# Nanobody mutations at the surface of a Sphingomonas CopC domain

The binder covered a surface made mostly of loops on a CopC domain-containing protein from Sphingomonas. Methionines and prolines offered nonpolar contacts there, while lysines and exposed backbone offered polar ones.

Target sequence: MRRLILSSAAAMLIAAPAFAHPDLVSSTPAADATVAPTNRVEITFSDKLTAQSVGATLEMVDMPGMRMAAPMKMKAATSVSTDGMTLIATTSKPLPKGTYKLTYHVASADTHGVDGDLAFTVQ

Starting nanobody (VHH): DVQLQASGGGSVQAGGSLRLSCVASQNISDFGVVGWYRQVPGSQRERVALIVLDDIDYAGSVEGRFTISRDNAKNSIYLQMNNLKPEDSAVYYCRAFGEGDYWGQGTQVTVSS

Structure prediction before any mutation:
């Protein structure tokens, strides 16, 4: 481990986060943010995405004023931006008040897929 | 404020049909979730049929027998209930949920064997 750190000092020029898998750079809504009603969720990644290898599931996981027995699936269309860097999930109407989780799978041409999630609140 | 008026409940023998209506006092097309819940005394209110961002969602116990629909011009949602069973007996509540959360007063459905 400490010899890898010394080797990483020599490879600091190369071993940085450029290991060619798509890391989350930013999102709209931001992680754990509270936002006004929106019909669009965007996640920008560190690498170009392969459009055929992306997917997302959007769920309302908490609803104000009523206990939910299970998350409610929110139909969303997924796409990739023209520059290839952003996963876009779009709903037909603004999301109702509640707490949401977007679960995603993305891949770039150079890597196998990466799974993740993003949580936010609509108020 | 949105007010919801539920109607169409009643008594029917098993195998029968009923159609529930819910009329909103204003435009329901902006609500992300509209539909029907039901409650049996002593139990929590449960989902029956919802329109969630224009996709239809049924509870498994009613799928194939109940049909939800919406008429935005009439500010109304409907529940067509076919092949009714005694376990469908409950108070049925309509709901419109989005920026606000609105419930109808309920309509009783009673299915006798």
């Amino acid at each position: 481990m400490r010899r890898l750190i010394l080797s990483s000092a020599a490879a600091m020029l190369i071993a940085a986060p450029a290991f060619a898998h798509p890391d989350l750079v930013s999102s709209t809504p931001a992680a754990d943010a509270t936002v006004a009603p929106t019909n669009r969720v965007e996640i920008t990644f560190s690498d170009k995405l392969t459009a055929q290898s992306v997917g997302a599931t959007l769920e309302m996981v908490d609803m104000p004023g009523m206990r939910m027995a299970a998350p409610m699936k929110m139909k969303a269309a997924t796409s990739v931006s023209t520059d290839g860097m952003t996963l876009i999930a779009t709903t037909s109407k603004p999301l109702p008040k509640g707490t949401y989780k977007l679960t995603y799978h993305v891949a770039s041409a150079d890597t196998h897929g990466v799974d993740g999630d993003l949580a936010f609140t609509v108020q | 404020d949105v007010q919801l008026q539920a109607s169409g409940g009643g008594s029917v023998q098993a195998g029968g049909s009923l159609r529930l209506s819910c009329v909103a006092s204003q435009n329901i097309s902006d609500f992300g979730v509209v539909g029907w819940y039901r409650q049996v005394p002593g139990s929590q209110r449960e989902r029956v049929a919802l329109i969630v961002l224009d996709d239809i969602d049924y509870a498994g116990s009613v799928e194939g027998r109940f049909t939800i629909s919406r008429d935005n011009a009439k500010n109304s949602i409907y529940l067509q209930m076919n092949n009714l069973k005694p376990e469908d007996s409950a108070v049925y509540y309509c709901r419109a949920f989005g920026e606000g959360d609105y419930w109808g007063q309920g309509t009783q459905v009673t299915v006798s064997s």

All structures and effects reported here were computed, and none was measured. Numbering runs sequentially along each chain, without an antibody scheme. Each step mutated the reference, meaning the best design up to that point, and was compared with it.

## The CDR2 turn and the interface rim

Under D54E, in step 1, predicted affinity fell. Binder Asp54 in CDR2 had formed a hydrogen bond with target Ser92 and a salt bridge with Lys93, and the variant could not be placed reliably. Glutamate keeps the charge, so its extra length was the likely difficulty.

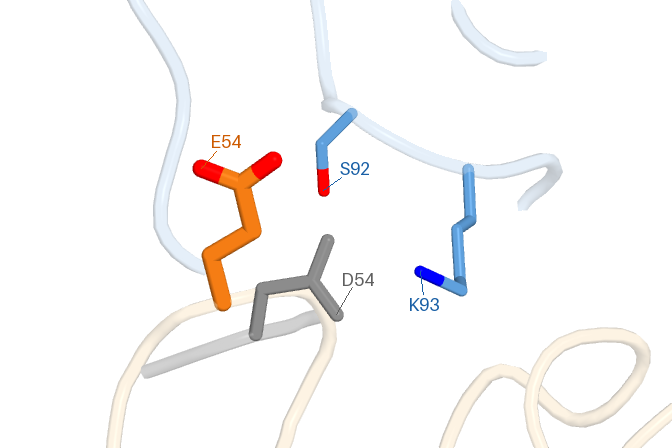
D54E overlaid on the earlier pose beside Ser92 and Lys93, with the old side chain gray, the new one orange and target residues blue. In every panel, a dashed line is a polar contact in that particular model; the text goes by what most predictions agree on, which may be fewer bonds.

In step 2, the L53V/R95Y variant fell far short of the reference in modelled binding. Binder Leu53 in CDR2 had rested against target Met74, Thr91 and Lys93, and Arg95 in CDR3 against target Met63. No dependable pose emerged, and the shorter valine and bulky tyrosine could not be judged separately.

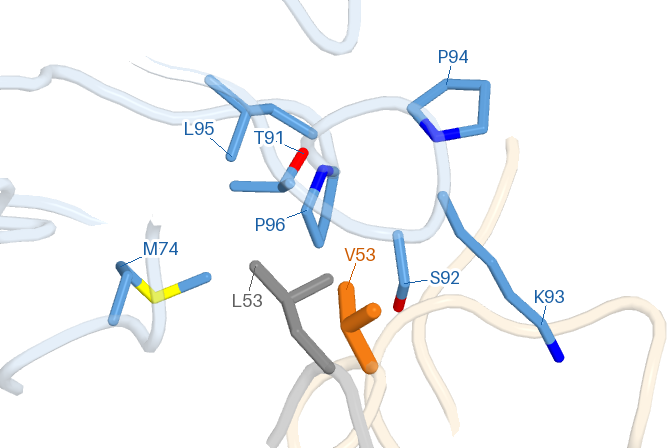
L53V beside target Met74 and the Thr91 to Pro96 stretch.

The prediction for step 3 was that F31N/E99R strengthened binding, and this variant became the reference. Position 31 in CDR1 grazed target Lys93 both before and after. In CDR3, Glu99 had contacted target Pro37 and made a backbone hydrogen bond to Lys97, whereas Arg99 only brushed Lys97. Binder Asp55 gained a salt bridge with target Lys75, which may have helped, but the contacts at the mutated positions did not explain the gain.

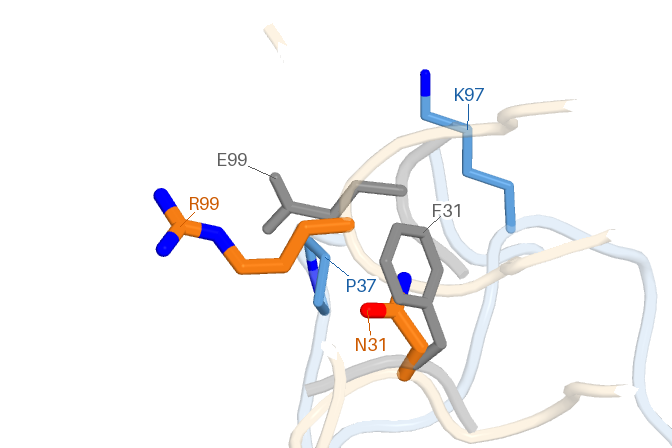
E99R and F31N, shown with target Pro37 and Lys97.

## CDR3 and the neighboring loops

In step 4, F97R probably left the binder holding the target far less tightly. Binder Phe97 had lain against target Met63, Pro96 and Lys97, and the arginine variant had no reliable placement. A flexible cation was presumably a poor substitute for a ring on this largely nonpolar patch, especially beside a lysine.

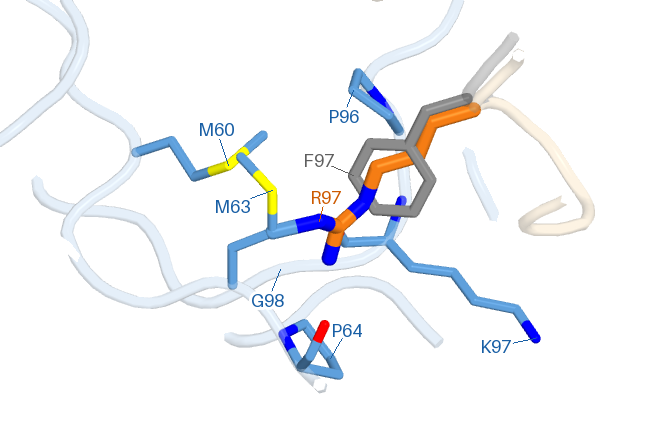
F97R among target Met60, Met63, Pro64, Pro96, Lys97 and Gly98.

With D54E/F97R, in step 5, computed affinity dropped steeply. Binder Glu54 kept the hydrogen bond to target Ser92 and touched Lys75, but lost the Lys93 salt bridge. Arg97 retained target Met63 and bonded to the Lys97 backbone, but no longer packed against Pro96. The bridge from binder Asp55 to target Lys75 also disappeared, and new packing by binder Val33, Leu53 and Asp55 evidently did not compensate.

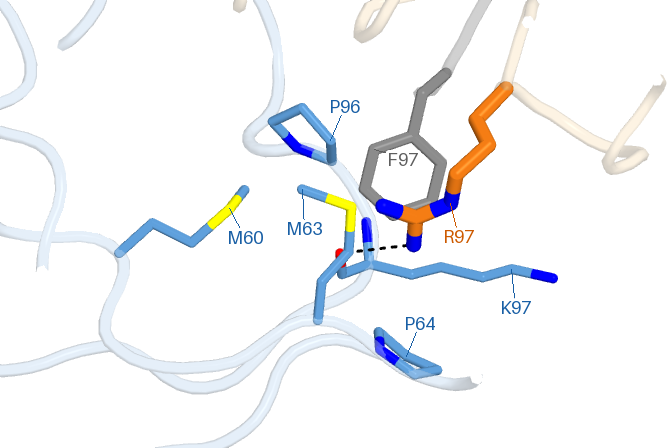
F97R in the double mutant, with target Met60, Met63, Pro64, Pro96 and Lys97.

The G98L variant of step 6 trailed the reference badly in predicted binding and gave no trustworthy pose. Binder Gly98 had skimmed target Pro96 and Lys97. Glycine may have allowed a close approach or a backbone turn that a larger residue could not.

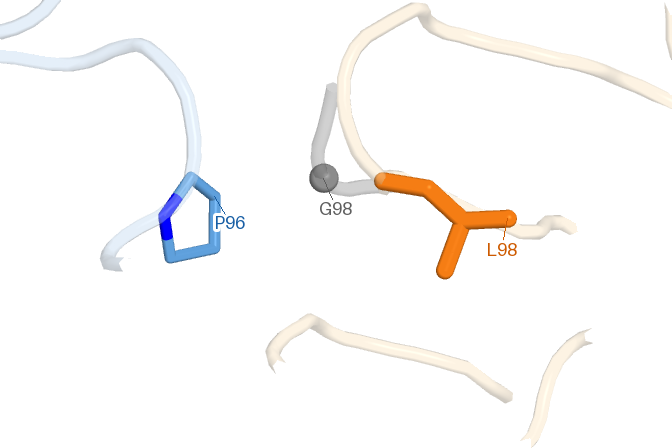
G98L overlaid on the earlier pose near target Pro96.

In step 7, D30L/F97W was expected to weaken binding greatly. Binder Asp30 in CDR1 had lightly touched target Lys93 and Pro94, and Phe97 had occupied the patch around target Met63. The variant's placement was uncertain. Tryptophan may have been too large, although the loss of an acid near a lysine could also have mattered.

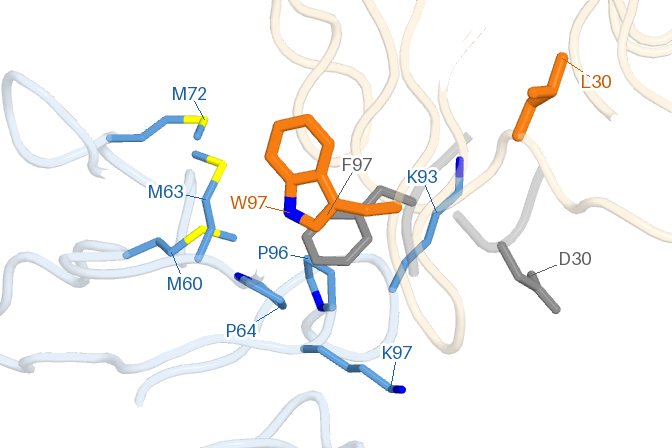
F97W and D30L, with target residues including Met63, Lys93, Pro96 and Lys97.

S29D/D101H, in step 8, probably loosened the binder's grip. In CDR1, Asp29 made a backbone hydrogen bond to target Lys93, which Ser29 had only grazed, while position 101 in CDR3 had no persistent contact in either form. Binder Val33 and Gly98 gained contacts, but Leu53 lost its packing and Asp54 its salt bridge with target Lys93, and Phe97 drew away from target Lys97. These losses plausibly outweighed the gains.

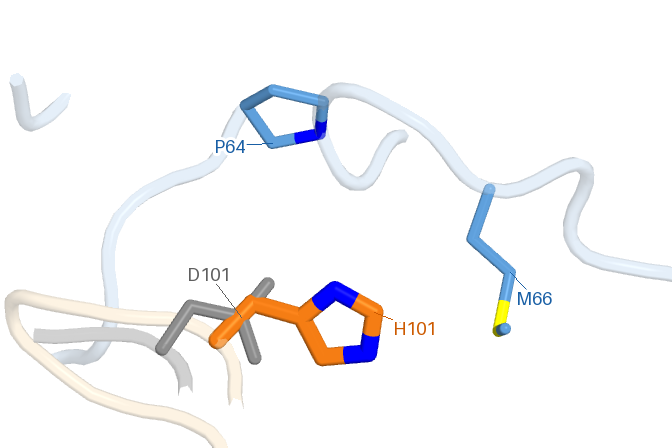
D101H near target Pro64 and Met66.

Under R95Y alone, in step 9, modelled affinity declined sharply and no reliable pose remained. Binder Arg95 had only brushed target Met63, Pro64 and Met66, so lost contacts explained little. A rigid ring may have fitted poorly at the base of CDR3. This mutation could have sufficed for the loss in step 2.

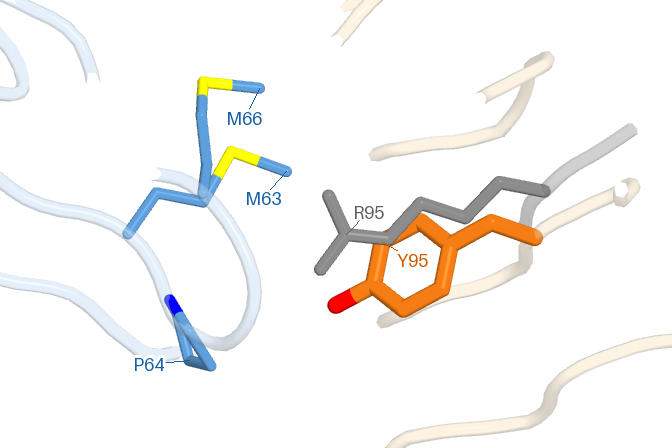
R95Y beside target Met63, Pro64 and Met66.

## Around the methionines and Pro96

In step 10, the V33L variant matched the reference in predicted binding and was not retained. Binder Val33 in CDR1 had lightly touched target Met72, Met74 and Pro96, whereas Leu33 settled against Met72. The site appeared to tolerate a larger aliphatic residue without rewarding it.

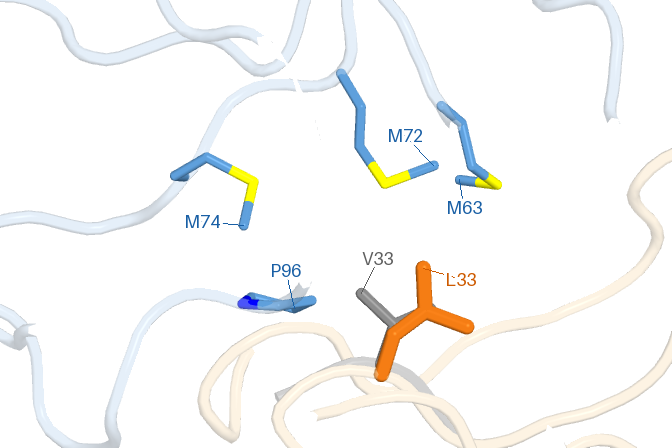
V33L among target Met63, Met72, Met74 and Pro96.

The calculation for step 11 indicated that F97Y strengthened binding, and the mutation joined the reference. Binder Tyr97 preserved the packing against target Met63, Pro96 and Lys97 and added a hydrogen bond to the Lys97 backbone. Arg97 had also bonded to that backbone in step 5, so the benefit probably came from adding the bond while keeping a ring of similar size.

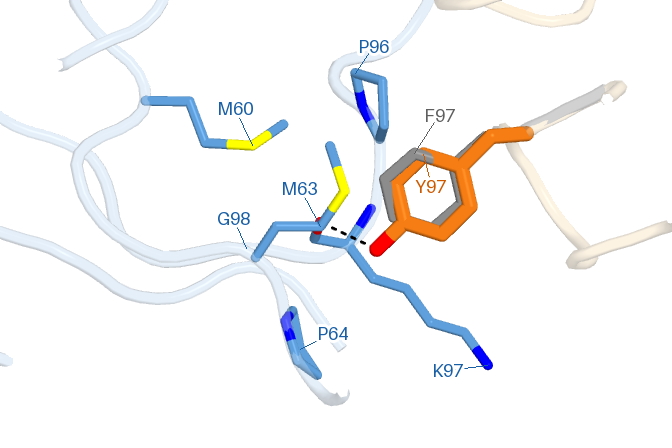
F97Y among target Met60, Met63, Pro64, Pro96, Lys97 and Gly98.

In step 12, L53H/R99I probably left the binder attached much more weakly. Binder Leu53 had nestled against target Met74, Thr91 and Lys93, while Arg99 had only grazed Lys97. The variant could not be positioned with confidence. A polar ring may have suited the leucine site poorly, but its effect was not isolated.

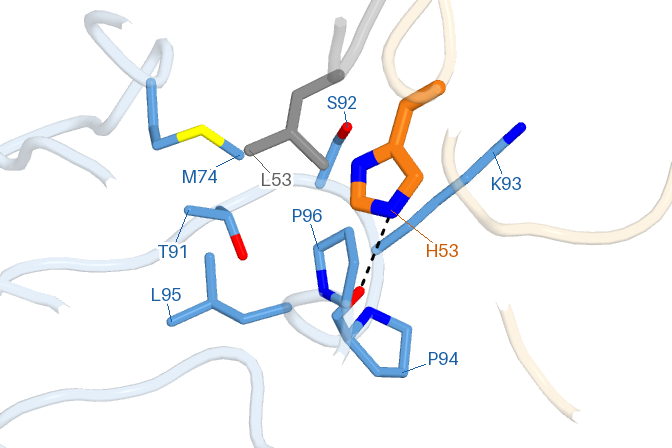
L53H beside target Met74 and the Thr91 to Pro96 stretch.

With L50S, in step 13, predicted affinity went down. Binder Leu50 in CDR2 had made slight contact with target Met72, and serine made none that persisted. Even this marginal nonpolar cover may have been useful, or the leucine may have supported the loop.

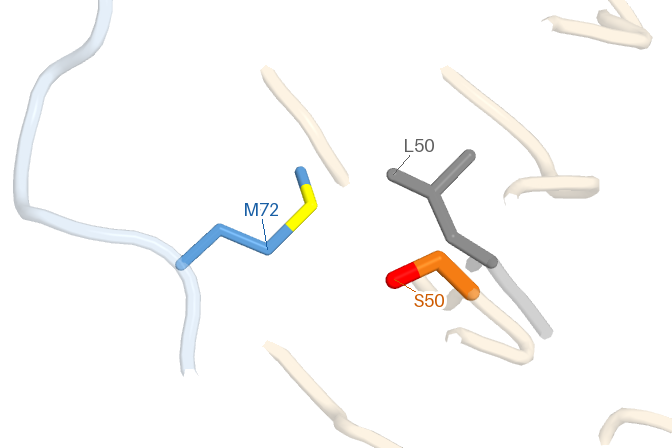
L50S near target Met72.

The R95L/G98M variant of step 14 lagged far behind the reference in computed binding. The pose shifted: binder Leu95 lay against target Met66, which Arg95 had only brushed along with Met63, and Met98 lost glycine's light contact with target Pro96 and Lys97. Binder Leu53 also parted from target Lys93. The result was consistent with steps 6 and 9, though neither mutation could be singled out.

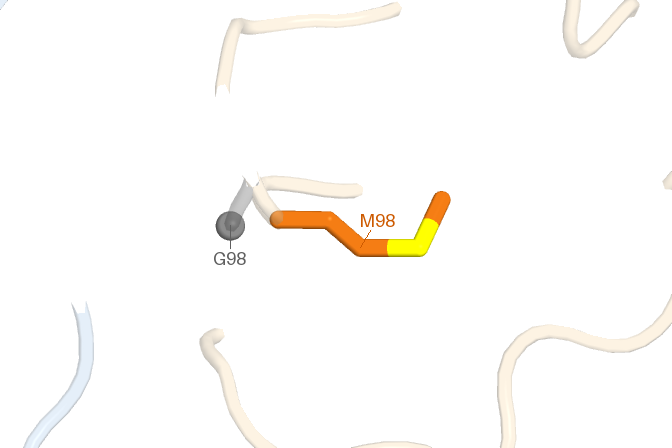
G98M with the earlier binder overlaid on the new pose, where no target residue was close enough to draw.

## CDR1 and the loop edges

In step 15, G32N/D54E was predicted to weaken binding severely, and no dependable pose was found. Binder Gly32 in CDR1 had lain just within reach of target Lys93 and Pro96, and Asp54 had engaged Ser92 and Lys93. D54E had already been unfavorable alone, and asparagine may have added crowding.

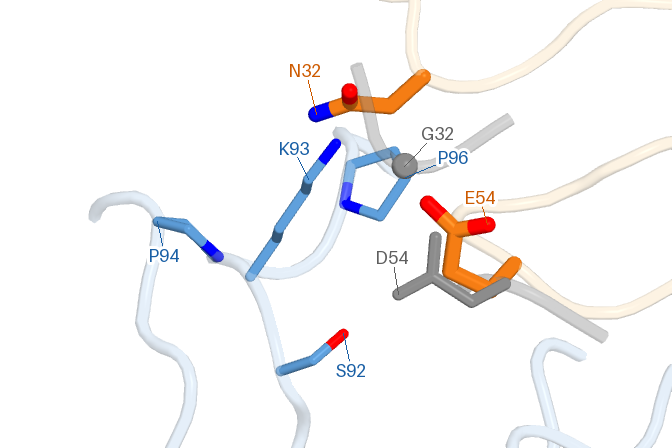
D54E and G32N beside target Ser92, Lys93, Pro94 and Pro96.

N31F/G100N, in step 16, probably left the binder gripping more tightly, and it became the reference. The restored Phe31 grazed target Lys93 as asparagine had, and position 100 in CDR3 still lacked a stable contact. However, binder Gly98 gained a main-chain hydrogen bond with target Lys97, and Arg99 now lay against target Pro37 and bonded to the Gln123 backbone. This suggested an indirect effect on the shape of CDR3, attributable to neither mutation alone.

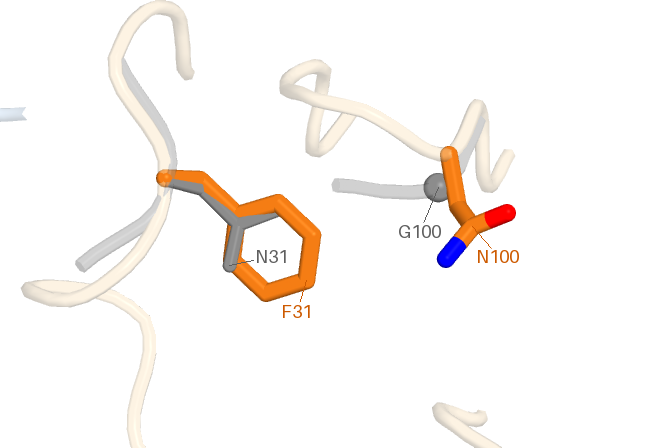
N31F and G100N, with no target residue close enough to draw.

Under S29R/V33N, in step 17, expected affinity fell steeply and the pose became uncertain. Binder Ser29 had made a backbone hydrogen bond to target Lys93, and Val33 had skimmed Met72 and Pro96. Arginine near a lysine and a polar amide on a nonpolar patch were both plausible causes.

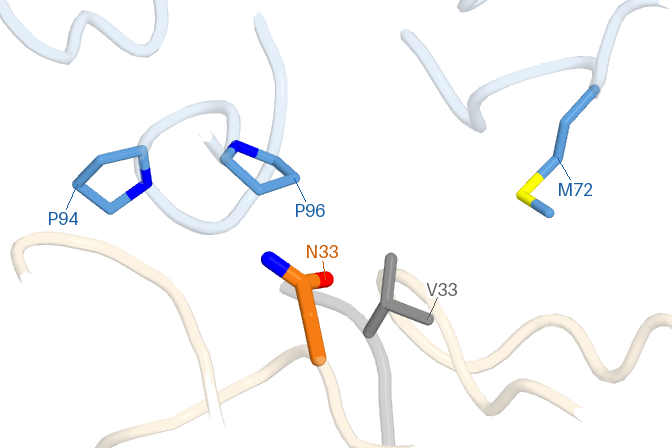
V33N near target Met72, Pro94 and Pro96.

## The interface as a whole

The best design came from step 16 and differed from the start by F97Y/E99R/G100N. It was predicted to bind far better, with a confidently modelled interface.

Final sequence: DVQLQASGGGSVQAGGSLRLSCVASQNISDFGVVGWYRQVPGSQRERVALIVLDDIDYAGSVEGRFTISRDNAKNSIYLQMNNLKPEDSAVYYCRAYGRNDYWGQGTQVTVSS

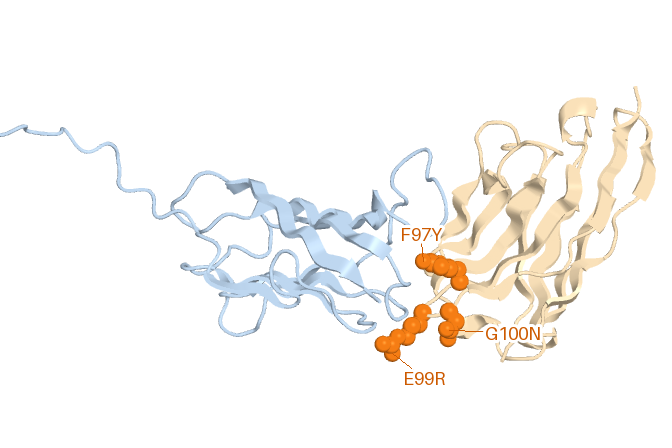
The final complex, with the target pale blue, the binder pale orange and side chains that differ from the start as orange spheres.

The predictions favored a medium-sized aromatic residue at binder position 97, preferably tyrosine, covering target Met63 and Pro96 and bonding to the Lys97 backbone. Beside it they favored Gly98 and Arg95. Arg99 and Asn100 belonged to the best design, although neither was tested alone.

In CDR2, the preferred residues were the short acid Asp54, facing target Ser92 and Lys93, and the nonpolar Leu50 near target Met72. Binder Val52 and Leu53 against target Met74, and framework Tyr37 and Trp103 against target Met66, supplied further packing, though their individual contributions were not isolated. Binder position 33 accepted valine or leucine.

The predictions argued against lengthening the acid at binder position 54, or placing arginine at 97, tyrosine at 95, a bulky side chain at 98 or a small polar one at 50.